Designing a minibinder against a Pseudomonas Imm30 family immunity protein

A phenylalanine on a helix, with a histidine about a turn away on either side, is the most distinctive residue of this site on the Imm30 family immunity protein from Pseudomonas. Our binder is a helical protein of 63 residues. Every structure and every change in binding described here comes from computation, with nothing measured at the bench.

Target sequence: MPSNSFVNIIDRLSEVISNRPADMAKVVDEGVFELSQLGEPSAAKFLLPLLDDGCPHHECMFSIIHAAEAAPLDAYVADLLAVYPTIVASNPEWASIVLLRVLNSDAAREIIVKALRESDKPTKDAVAYIASKINERSPEFMSKTMGVLLAART

Starting binder: MTAEQKAALFKAFDQVYEEDPNADTEEVIRRAAELSGESEELAREALDAMGAGLLRILRKLRN

Predicted complex (target, then binder):
């Protein structure tokens, strides 16, 4: 269970991403740094839902992704899959980027393929939907999406 | 890299791809450095950390 300090920082980040104040980039940068000092093992579970397809500050979105990816790889993948149906439903563009970053790493791709086989139907469906959309728009990634597409059918 | 430098570079990357969705990596770096006022070395560092192919994918998903 994350600390009160961690939750307070997440709430602050959520507020600034929604309100988009002039100093948003500074607040996000400082917030991500503060979170990194807390060492929360499930940070990605709370960070990834902050992603917002409507946010014009892409650097802030990538800062959130990078902070989430700082977790140990297997923990990151587990947390990503746990929240993946939610982020696909509301923010499919960032869900696609996050998945591709995993698939572009041989080690991470192997872990997510194995984890997805054990995932529930909504999670398998969410990954398959995004992987298929990636293939439609960027066929050059088919060698990297094939494993999760196959795993989602099991 | 400061938060201000990162914001300026990412805004420049978005502008370059808006104007030319098929811009190659070296062109993106050169133009982003010009637009942001940052060095090409810093622009390359920022683009590498993001994953250059991923920015192009983001554009394709929106179209």
């Amino acid at each position: 269970m994350p600390s009160n300090s961690f939750v307070n920082i997440i709430d602050r980040l959520s507020e600034v991403i929604s309100n988009r104040p002039a100093d948003m980039a500074k607040v996000v940068d400082e917030g991500v740094f503060e979170l990194s000092q807390l060492g929360e093992p499930s940070a990605a579970k709370f960070l990834l839902p902050l992603l917002d397809d409507g946010c014009p500050h892409h650097e802030c979105m990538f800062s959130i992704i990078h902070a989430a990816e700082a977790a140990p790889l297997d923990a990151y993948v587990a947390d990503l899959l746990a929240v993946y149906p939610t982020i696909v439903a509301s923010n499919p563009e960032w869900a696609s980027i996050v998945l591709l970053r995993v698939l572009n790493s041989d080690a991470a791709r192997e872990i997510i393929v194995k984890a997805l086989r054990e995932s529930d139907k909504p999670t398998k469906d969410a990954v398959a939907y995004i992987a298929s959309k990636i293939n439609e728009r960027s066929p050059e990634f088919m060698s990297k999406t094939m494993g999760v597409l196959l795993a989602a059918r099991t | 890299m400061t938060a201000e430098q990162k914001a300026a570079l990412f805004k420049a990357f978005d502008q370059v791809y808006e104007e030319d969705p098929n811009a190659d990596t070296e062109e993106v770096i050169r133009r982003a450095a010009e637009l942001s006022g940052e060095s090409e070395e810093l622009a390359r560092e920022a683009l590498d950390a993001m994953g250059a192919g991923l920015l192009r994918i983001l554009r394709k998903l929106r179209n």

The starting design has no reliably modelled position on the target. In the first candidate, Arg62 to Ala, at the end of the binder's fourth helix, is predicted to disfavor binding. Neither version docks convincingly, so there are no contacts to explain the loss, and Arg62 stays.

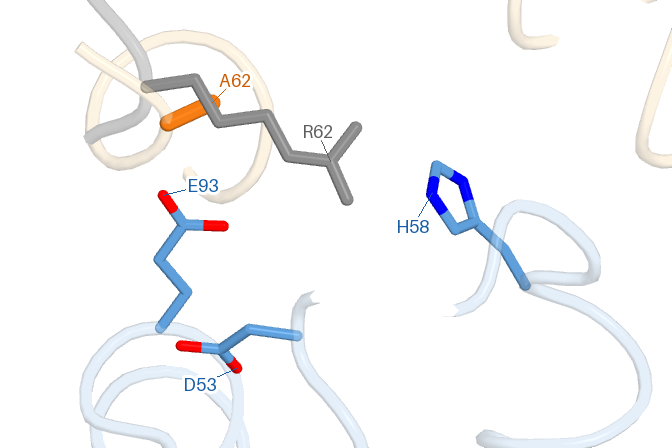
Arg62 to Ala near target Asp53, His58 and Glu93, with the old side chain gray, the new one orange and target residues blue. Throughout, dashed lines are the polar contacts of just the one model drawn; the description keeps to bonds found in a majority of the models.

Under Ala49 to Phe and Ile57 to Val together, predicted binding is better, and this becomes the best design so far. The binder now takes up a definite position. Phe49, on its third helix, lies against target Phe62, Ser63 and His66, and its backbone hydrogen-bonds to His66 and Arg101. Val57, on the fourth helix, meets target Ile97, Leu100 and Phe141. An aromatic ring among rings and a small aliphatic group on a greasy patch both make sense, though this candidate cannot divide the credit.

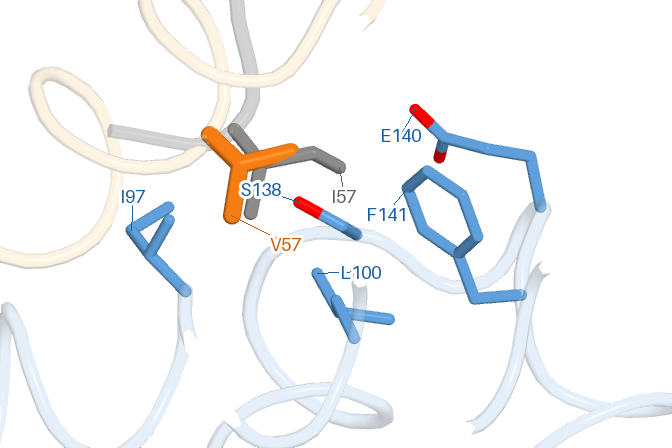
Ile57 to Val beside target Ile97, Leu100, Ser138, Glu140 and Phe141.

In the variant with Phe10 to Gln and Phe49 to Ser, the modelled association is far weaker than in the best design so far. Phe10, on the binder's first helix, had covered target His58, Glu59 and Phe62, and Phe49 the adjoining surface. With both rings replaced by polar groups, the binder no longer settles in place, probably because too little nonpolar surface remains to cover the target's Phe62.

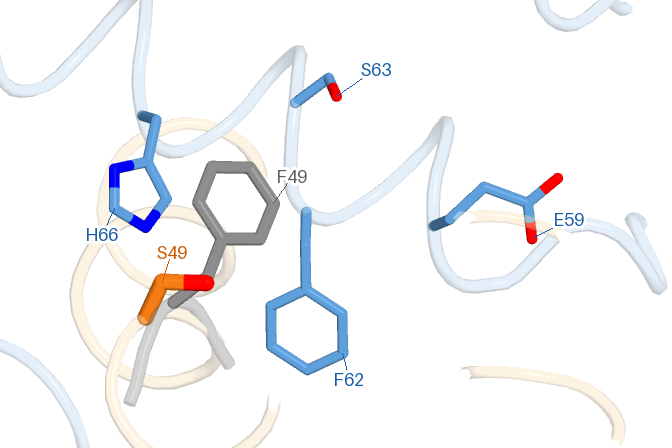
Phe49 to Ser, overlaid on the earlier design's pose, with target Glu59, Phe62, Ser63 and His66.

With Lys60 to Leu on the fourth helix, computed affinity falls. Lysine had rested against target Arg137 and formed a salt bridge with Glu140. Leucine makes a backbone hydrogen bond to Arg137 but cannot pair with the acid, which is the likely cost. Nearby, binder Leu61 loses contact with target Glu93, and binder Arg62 its hydrogen bond to His58.

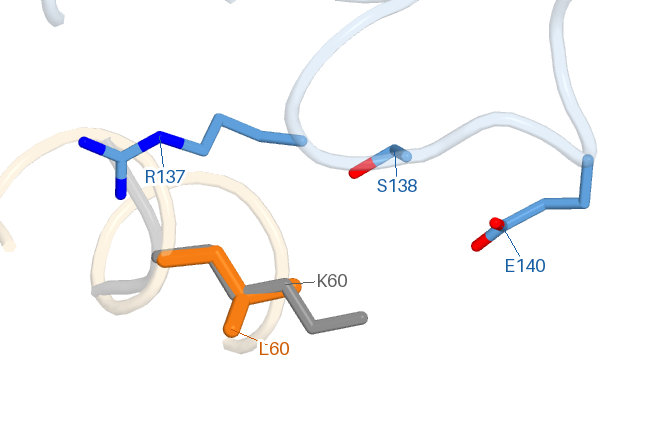
Lys60 to Leu beside target Arg137, Ser138 and Glu140.

Given Met50 to Phe on the third helix, predicted binding stays about level, and we keep methionine. The ring preserves the contact with target Phe62 and adds Glu59, but the backbone hydrogen bonds from binder positions 49 and 50 to Arg101 disappear. Binder Leu55 shifts from target His58 to Phe62, and Asp14 lets go of His58. The gains and losses seem to cancel.

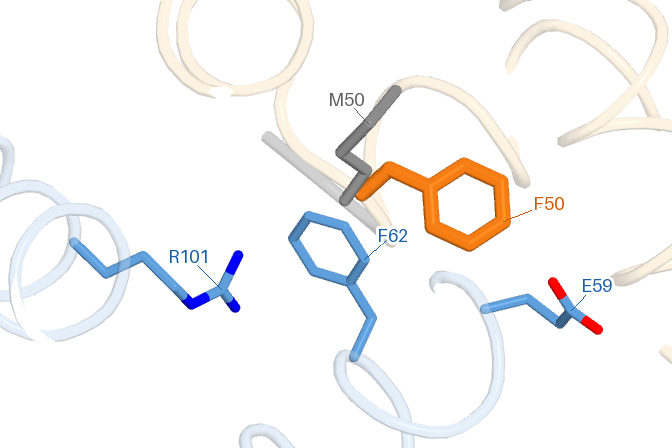
Met50 to Phe with target Glu59, Phe62 and Arg101.

Thr25 to Asp, on the binder's second helix, is expected to favor binding and is carried forward. Neither residue makes steady contact with the target, and the one interface change is a lost backbone hydrogen bond from binder Asn63 to target Arg137. The contacts do not explain this gain.

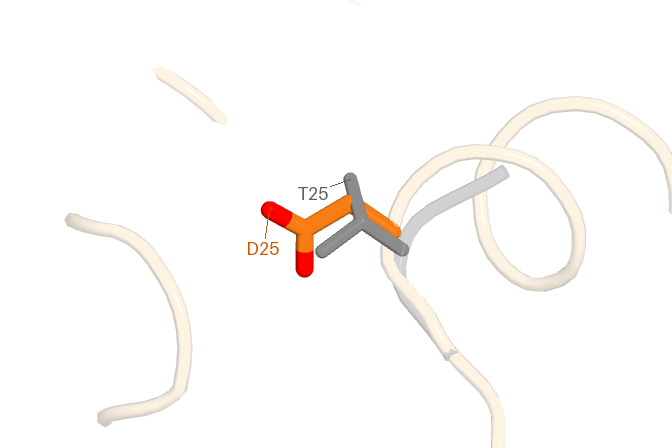
Thr25 to Asp, with no target residue near enough to draw.

Under Lys60 to Arg, modelled binding is essentially unaffected, so lysine stays. Arginine keeps the salt bridge to target Glu140 and the backbone bond to Arg137, while also leaning on Arg137 and hydrogen-bonding to Ser138. Binder Asn63 regains its bond too. These extras bring no clear benefit, which suggests that the positive charge is what counts.

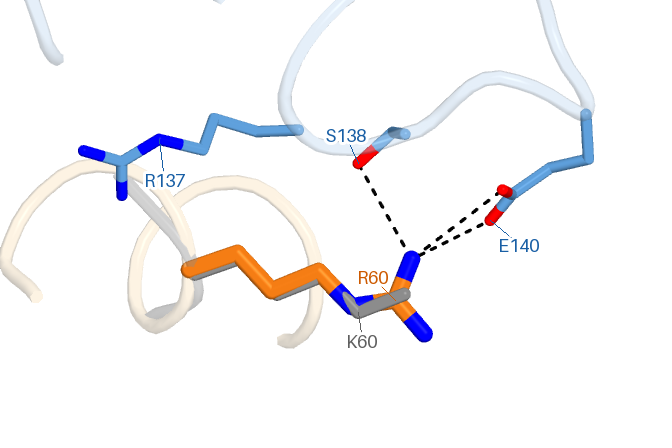
Lys60 to Arg beside target Arg137, Ser138 and Glu140.

In the Lys60 to Tyr variant, the predicted association is much weaker than in the best design so far. Tyrosine only grazes target Arg137 and Ser138, giving up both the salt bridge and the backbone bond. Like leucine, it offers Glu140 no countercharge, and its rigid ring may fit this polar edge even less well.

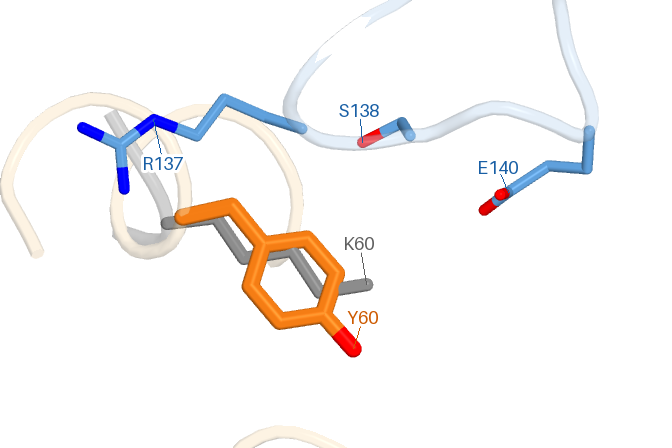
Lys60 to Tyr beside target Arg137, Ser138 and Glu140.

When the binder takes Met50 to Val and Gly51 to Trp, its computed affinity falls sharply. Met50 had contacted target Phe62 and Arg101, while Gly51, in the following loop, just brushed Arg101. Now there is no dependable docking. Valine may be too short, or tryptophan too bulky for the turn, and we cannot separate the two effects.

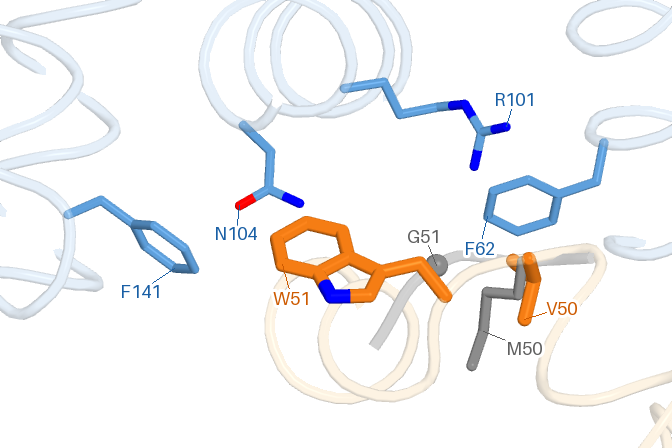
Met50 to Val and Gly51 to Trp with target Phe62, Arg101, Asn104 and Phe141.

Predicted binding, given Leu61 to Glu on the fourth helix, drops steeply. Leucine had lain against target Glu93 and Arg137. Glutamate keeps both contacts and adds a hydrogen bond to Ser96, but puts a negative charge close to Glu93, and that repulsion plausibly outweighs the new bond. Binder Leu58 also slips off target His58, and Lys60 loses its backbone bond to Arg137.

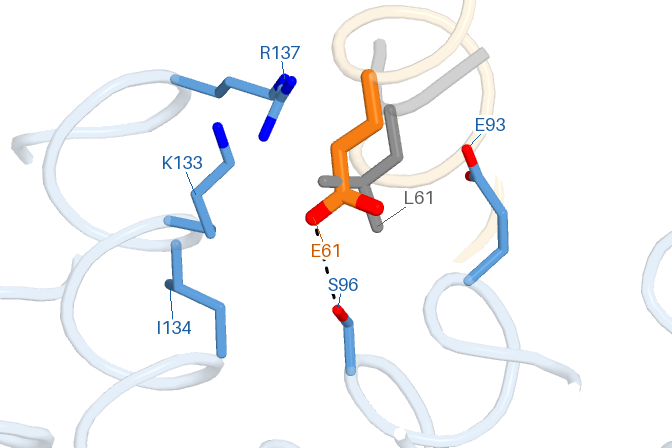
Leu61 to Glu among target Glu93, Ser96, Lys133, Ile134 and Arg137.

Ala52 to Gly, in the loop before the fourth helix, strongly favors binding in the prediction and gives us the best design so far. Neither residue holds a contact with the target, yet binder Leu55 now reaches target Phe62 and Asn63 recovers its backbone bond to Arg137. Glycine permits backbone angles that alanine resists, so it may let the helix seat more comfortably.

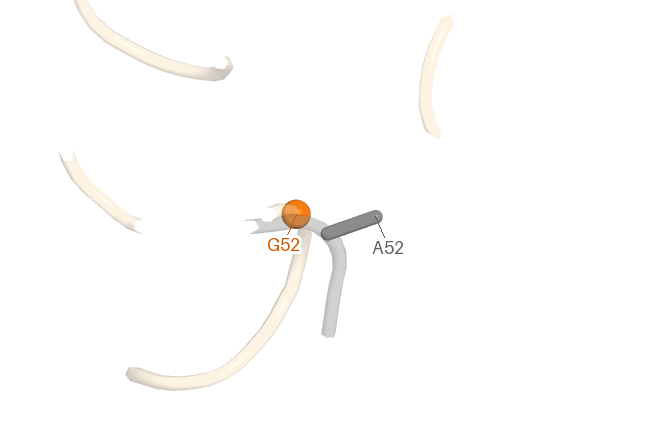
Ala52 to Gly, with no target residue near enough to draw.

Under Phe49 to Tyr and Arg56 to Glu, computed binding is far worse. Tyrosine still covers target Phe62, Ser63 and His66 and adds a hydrogen bond to Ser63, but the backbone bonds to His66 and Arg101 go. On the fourth helix, Arg56 had paired with target Glu140, whereas glutamate finds no steady partner. Binder Leu55 also leaves Phe62. Either the added hydroxyl or the reversed charge could be responsible.

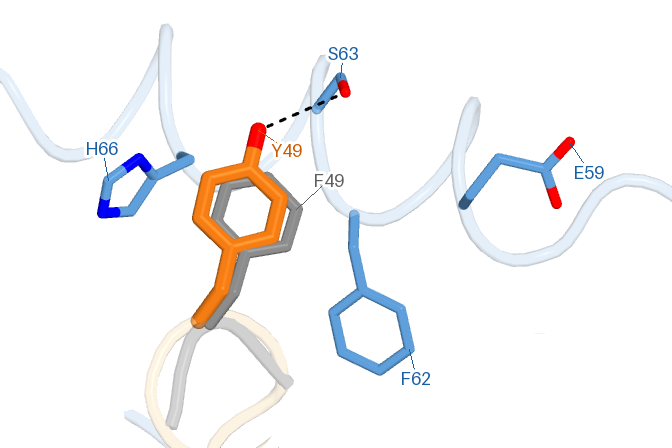
Phe49 to Tyr with target Glu59, Phe62, Ser63 and His66.

In the Val57 to Ile variant, which restores the starting residue, the association is predicted to be weaker than in the best design so far. Both side chains touch target Ile97, Leu100 and Phe141, so the contacts give no reason, though the extra carbon may crowd the patch. Valine evidently contributes in its own right here, and it stays.

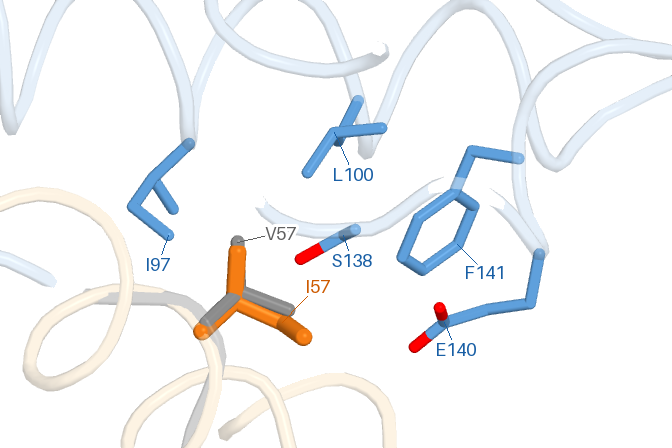
Val57 to Ile beside target Ile97, Leu100, Ser138, Glu140 and Phe141.

With Met50 to Arg, modelled affinity falls a long way. Arginine still touches target Phe62, but positions 49 and 50 lose their backbone bonds to Arg101. Binder Leu54 moves from target Ile97 to Asn104, and Leu55 leaves His58. Phenylalanine at position 50 lost the same backbone bonds without penalty, so the likelier trouble is a positive charge on a nonpolar surface near Arg101.

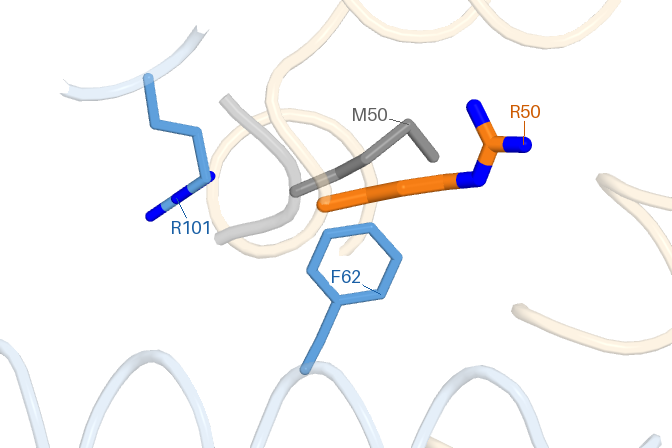
Met50 to Arg with target Phe62 and Arg101.

Given Phe10 to Ile and Leu61 to Gln, expected binding drops markedly. Isoleucine keeps target His58 and Glu59 but no longer reaches Phe62, while glutamine keeps leucine's partners, Glu93 and Arg137. Binder Val57 loses Leu100 and Phe141, and Leu58 loses His58, although Leu54 picks up Phe141. The nonpolar packing appears to loosen, but neither mutation can be blamed alone.

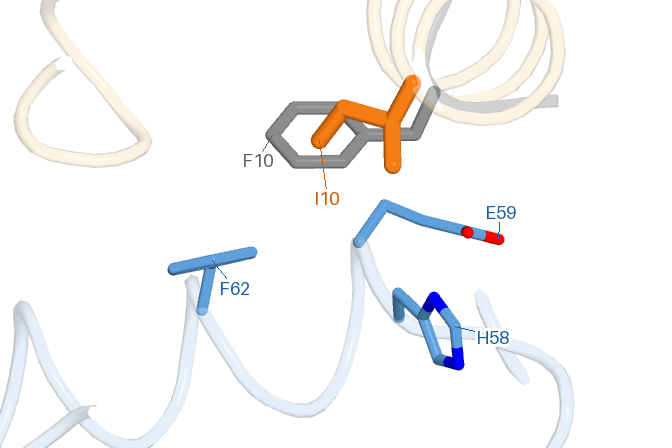
Phe10 to Ile with target His58, Glu59 and Phe62.

Leu55 to Phe with Lys60 to Leu, both on the fourth helix, is predicted to disfavor binding heavily. Leu55 had fitted against target His58 and Phe62, and Lys60 had held Arg137 and Glu140, but the variant finds no reliable placement. Leucine at 60 was already costly alone, and a larger ring at 55 may add crowding.

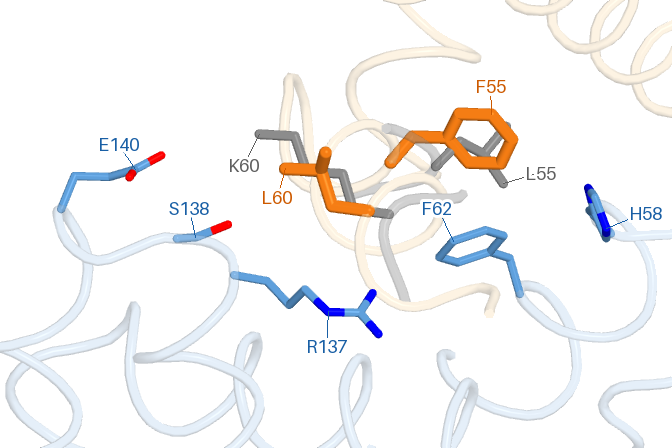
Leu55 to Phe and Lys60 to Leu with target His58, Phe62, Arg137, Ser138 and Glu140.

The best design overall therefore carries Thr25 to Asp, Ala49 to Phe, Ala52 to Gly and Ile57 to Val. It has a confidently modelled interface and is predicted to bind far better than the start.

Final binder: MTAEQKAALFKAFDQVYEEDPNADDEEVIRRAAELSGESEELAREALDFMGGGLLRVLRKLRN

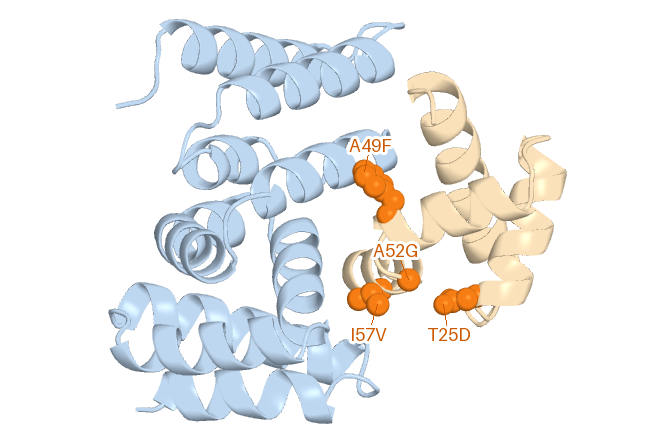
The whole final complex, with the target pale blue, the binder pale orange and side chains that differ from the start as orange spheres.

For this target, the predictions favor nonpolar cover around its Phe62, supplied by binder Phe10, Phe49, Leu55 and methionine or phenylalanine at 50. They prefer valine to isoleucine at binder position 57, where it joins Leu54 and Leu58 over the target's Ile97 patch, and leucine at 61. At the rim they favor lysine or arginine at 60 facing target Glu140, and the final model adds salt bridges from binder Arg56 to Glu140, Arg62 to Glu93 and Lys6 to Asp29. Away from direct contact, they favor glycine at 52 and aspartate at 25. They argue against arginine at 50, an acid at 61, an uncharged residue at 60, and trading both central phenylalanines for polar side chains.